# Side-chain edits in a minibinder against a DUF2808 domain protein

The target was a DUF2808 domain-containing protein from Cyanobacteriota.

Target sequence: MRAYFAAAFAAASAATLCSTTLIAGLAPVQAQTCQFLAPVGGNGTTNIVLKTVGPGNPFGRPNWNTDFFVTQPYAIYKFFFTADSSVSATYPIQGYLKFTDGSNLQVINESFAPQMGTGRMWGPFPAIPGKTVSQLNFKIGASADQAATGFTYRISTMGCN

Starting binder: DEEDKQVQNLVDFFKQVYQLVKSGQIESWTREDVEKHRDFISELIRDNRSRISDSDLDALRDLIRMFEDRLKELDQ

All structures and binding outcomes reported here were computed, and none was measured.

## Helix 1 and position 44 of helix 2

Round 1 changed the binder's F to L at position 14 and L to I at position 20. Predicted engagement held steady against the starting design, which remained the baseline. L14 gave up the contact that F14 had made with target P126, while I20 still lay against target I128. The binder shifted, bringing its L10 onto target G123 and its H37 onto target P126, which may have offset the loss.

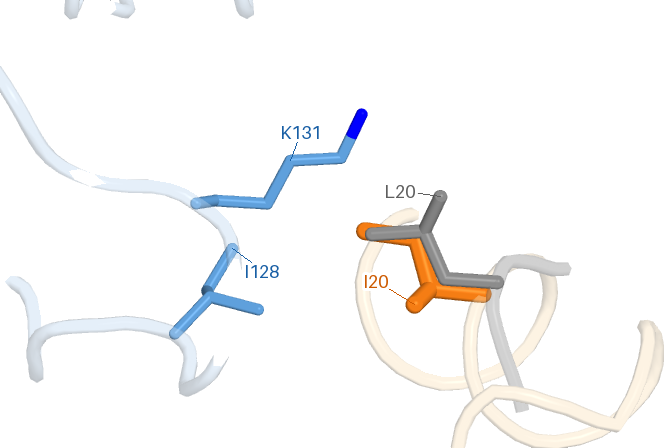
L to I at position 20, with the old side chain in gray, the new one in orange, and target I128 and K131 in blue. Only one of the repeated predictions is pictured each time, with dashes for its possible hydrogen bonds; only those that persist from model to model count as bonds in the text.

Round 2 changed E to V at position 32 and L to K at position 44, both in helix 2. By the model's reckoning, this made a weaker binder. Neither original residue had a stable target contact, nor did V32. K44 formed a hydrogen bond to target Q106, but in a different binding orientation, so the bond was not simply added to the existing interface.

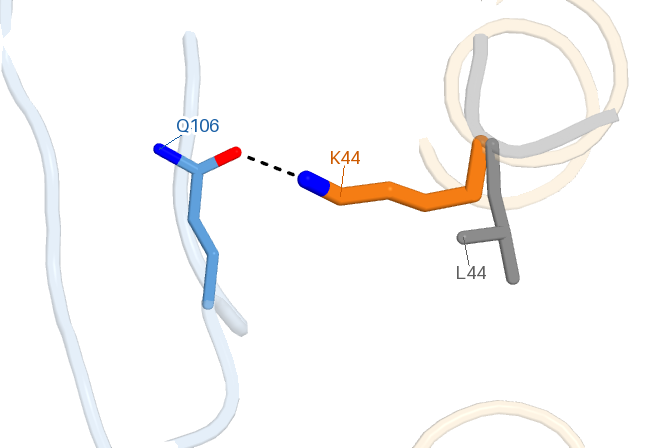
L to K at position 44 near target Q106, with the old binder superimposed on the new pose.

Round 3 changed L to S at position 10, and the computed verdict was far worse binding. L10 had rested against target F125, whereas the variant could not be placed reliably. A small, polar serine probably could not replace leucine's hydrophobic contact with the ring.

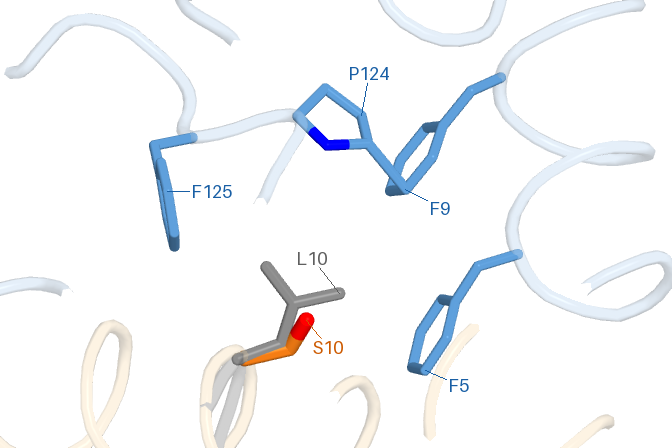
L to S at position 10, overlaid on the earlier pose beside target P124 and F125.

Round 4 changed K to Q at position 5. The variant looked neither better nor worse in the prediction and was not kept. K5 had sat near the similarly charged target R120, while neutral Q5 lay against target E110. Relieving that repulsion apparently mattered little.

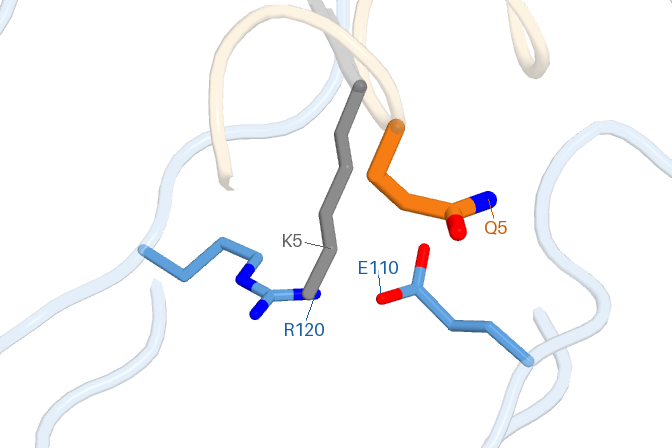
K to Q at position 5, with target E110 and R120.

## The contact face of helix 2

Round 5 changed K to F at position 36. Compared with the baseline, predicted binding improved, and the edit was carried forward. K36 had made no lasting contact, but F36 met target I76 and P126, and a shift brought binder H37 onto that proline too. The aromatic ring plausibly extended the interface over a nonpolar patch ill suited to lysine.

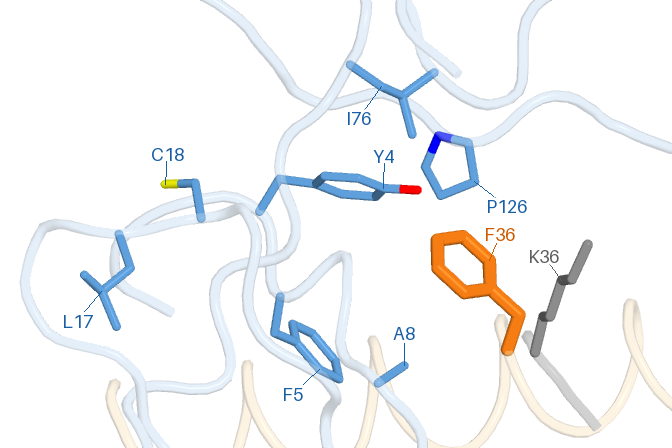
K to F at position 36, with target residues including I76 and P126.

Round 6 changed L to A at position 44, and modelled engagement weakened. In the new baseline, L44 touched target M1. Alanine lost that contact and the binder moved. Leucine's nonpolar bulk may have supported either the interface or the binder's own fold.

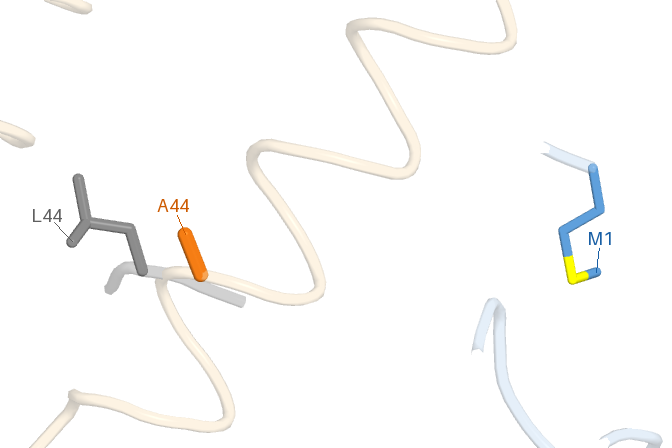
L to A at position 44, with target M1.

Round 7 changed F to L at position 36, which the model judged a weaker binder. In a shifted pose, L36 touched target F5 instead of I76 and P126. Hydrophobic character alone seemed insufficient to bridge those two residues as the ring had.

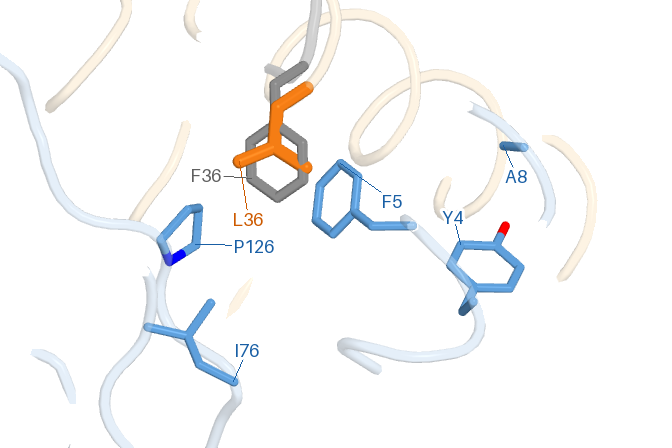
F to L at position 36, with target F5, I76 and P126.

Round 8 changed E to W at position 43, and the predicted verdict was worse binding. E43 had only grazed target M1, while W43 lay against target P28 and the pose shifted. Accommodating the bulky indole may have cost more than its new contact returned.

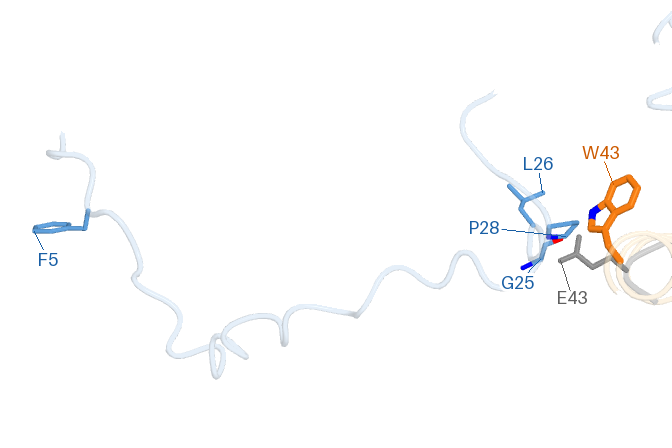
E to W at position 43, with target F5, G25, L26 and P28.

Round 9 combined K to Q at position 5 with F to V at position 36. In the model, this looked like a far worse binder. Position 5 went from brushing target E110 and S111 to resting on E110, while V36 lost target I76 and P126 and the binder moved. Valine's short reach was the likelier cause, since Q5 had been neutral earlier, although neither edit was tested alone on this baseline.

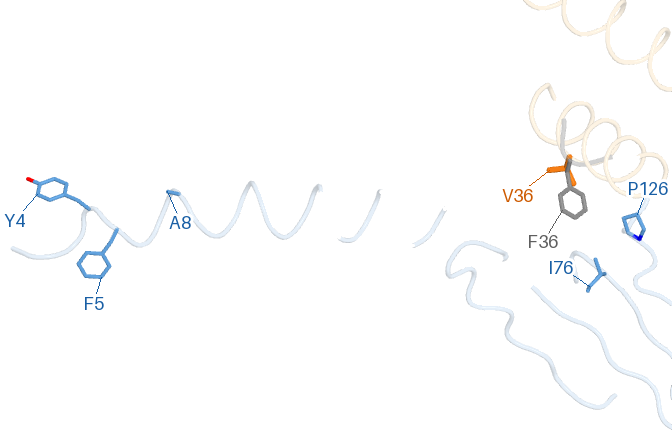
F to V at position 36, with target residues including I76 and P126.

## Both helices and the connecting loop

Round 10 changed F to H at position 14 and D to P at position 33. The pair came out ahead in predicted binding and became the baseline. H14 kept a ring against target P126, and P33 met target P129 as D33 had. Binder N9 traded its hydrogen bond with target E110 for one to the backbone of target V107, and gained contact with target F125. That rearrangement may explain the gain, but neither edit could be credited separately.

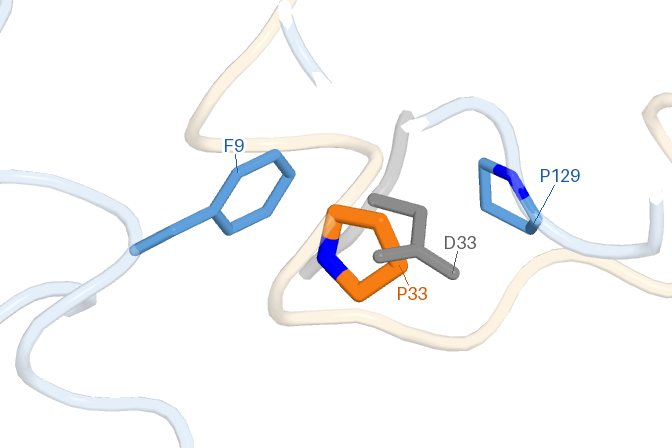
D to P at position 33, with target F9 and P129.

Round 11 changed L to Q at position 10, W to A at position 29 and E to R at position 43. Predicted engagement fell sharply, and no dependable binding orientation emerged. L10 had covered target G123 and F125, the loop residue W29 had leaned on target P129, and E43 had skimmed target Y4. Removing hydrophobic side chains at two sites probably undermined the interface, though the effects were not separable.

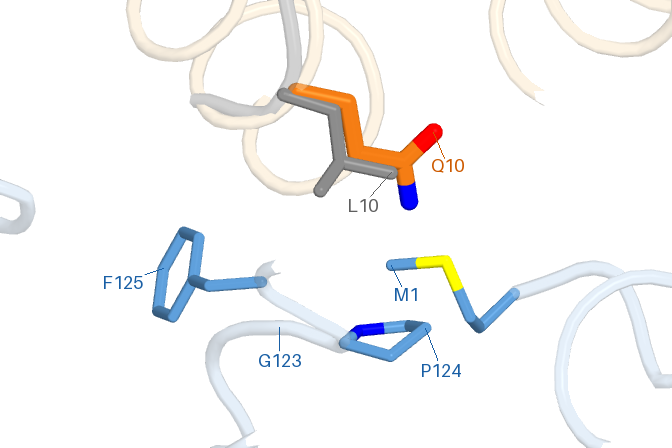
L to Q at position 10, overlaid on the earlier pose beside target G123, P124 and F125.

Round 12 paired K to Q at position 5 with E to K at position 27. The model reckoned this a weaker binder. Q5 again replaced an unfavorable approach to target R120 with contact on target E110, and loop position 27 had no stable partner before or after. The pose shifted, and binder N9 left target V107 and F125 to bond with E110 again. This reversal may have contributed, but which edit caused it was unclear.

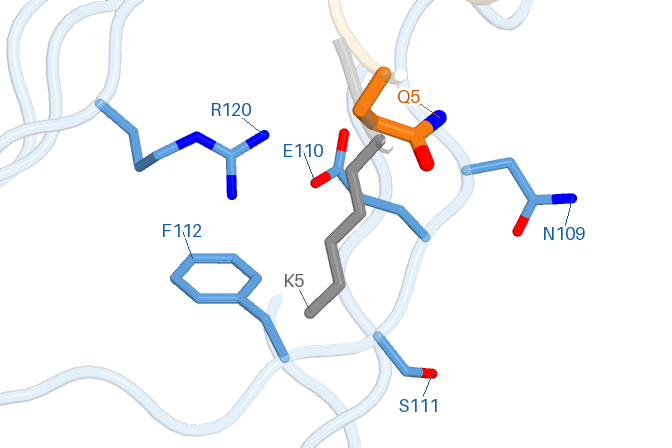
K to Q at position 5, with target E110, S111 and R120.

Round 13 changed P to D at position 33, V to I at position 34 and I to V at position 41. The computed verdict was far better binding, and all three edits were kept. The restored D33 still met target P129, and positions 34 and 41 had no persistent target contact in either design. The pose shifted, and binder L20 gained contact with target K131. Contacts at the edited sites did not explain so large a gain, which may have arisen from altered packing within the binder.

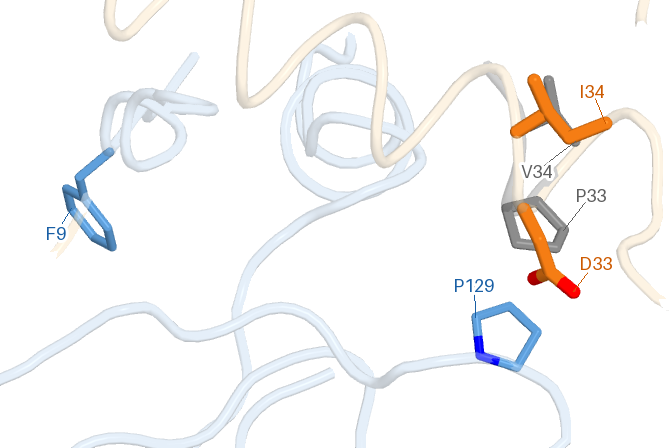
P to D at position 33 and V to I at position 34, with target F9 and P129.

## Contacts around target F125 and P126

Round 14 changed N to Y at position 9 and E to H at position 43. Modelled engagement dropped steeply. Y9 spread over target V107, I108, E110 and W122 and formed a hydrogen bond with E110, but gave up asparagine's bond to the V107 backbone and its contact with target F125. H43 lost target M1. As the binder moved, its L10 gained target P124, but its L20 left target K131 and its F36 left target A75 and I76. The local gains seemed to come at the expense of the wider fit.

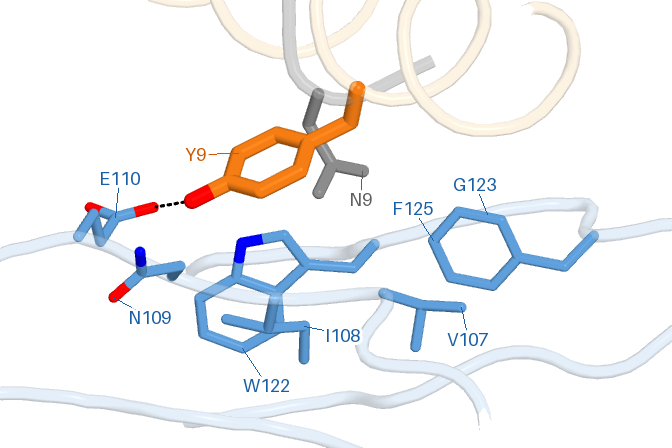
N to Y at position 9, with target V107, I108, E110, W122 and F125.

Round 15 changed L to T at position 10 and V to W at position 17. Against the baseline, predicted binding was far worse, and the binder's placement became uncertain. L10 had contacted target G123 and F125, and V17 target I128. Threonine may have offered too little nonpolar surface, tryptophan too much bulk, or both.

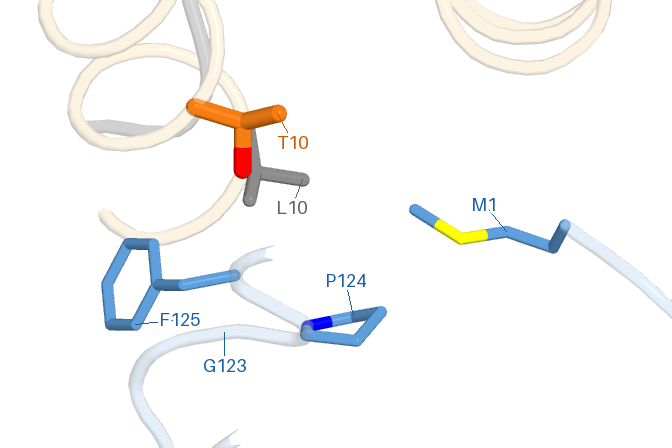
L to T at position 10, overlaid on the earlier pose beside target G123 and F125.

Round 16 changed L to N at position 10 and F to E at position 36. Expected engagement weakened greatly, and the model found no convincing complex. L10 had sat on target G123 and F125, and F36 on target A75, I76 and P126. Burying an amide and a charge against these nonpolar patches would probably strip them of water with little compensation.

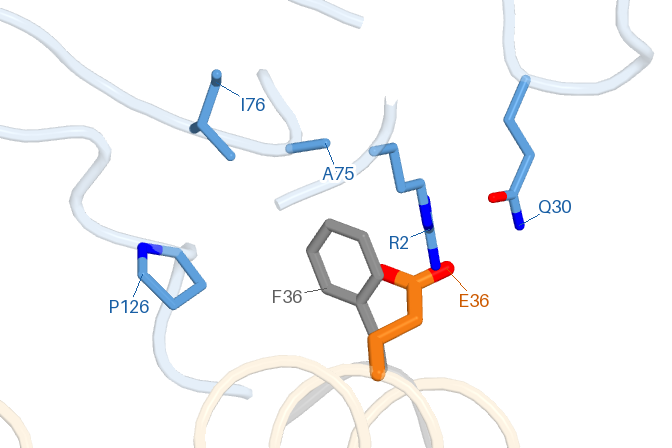
F to E at position 36, overlaid on the earlier pose beside target A75, I76 and P126.

Round 17 changed H to Y at position 37. By the model's estimate, the variant bound more weakly. Y37 kept histidine's contact with target P126 and its hydrogen bond to the backbone of target A127, adding a bond to the P126 backbone and packing against A127. However, binder F36 lost target A75 and I76, suggesting that the larger ring disturbed its neighbor's fit.

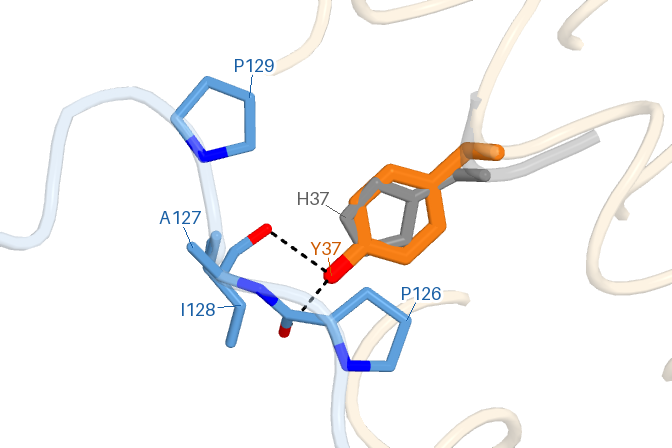
H to Y at position 37, with target P126, A127, I128 and P129.

## The interface as a whole

The round 13 design was the best overall and was predicted to bind far better than the start, with a confidently modelled interface. Its net edits were F to H at position 14, V to I at position 34, K to F at position 36 and I to V at position 41.

Final binder: DEEDKQVQNLVDFHKQVYQLVKSGQIESWTREDIEFHRDFVSELIRDNRSRISDSDLDALRDLIRMFEDRLKELDQ

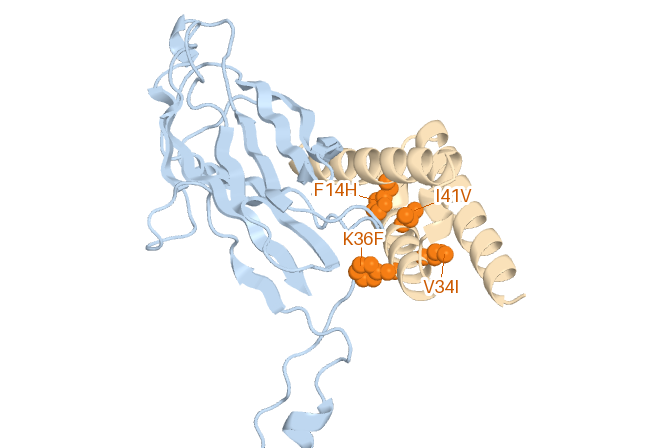
The final complex, with the target in pale blue, the binder in pale orange and side chains that differ from the start as orange spheres.

The predictions favored a largely hydrophobic binder face over the target loop from G123 to P129 and the nearby strands. On helix 1, this meant leucine at position 10 against target F125, since every variant with a polar residue there fared far worse. The best design also kept aromatic F13, a ring at position 14, and aliphatic V17 and L20. On helix 2, position 36 favored phenylalanine over lysine or leucine, and binder F40 and the loop's W29 covered neighboring target prolines. Binder N9, Q16 and H37 supplied hydrogen bonds to the target backbone.

The predictions also favored keeping binder D33, I34 and V41 as a set, and retaining L44. They disfavored variants with small or charged residues at position 36, and those with bulkier rings at positions 9, 17, 37 or 43, even where such a ring added contacts of its own.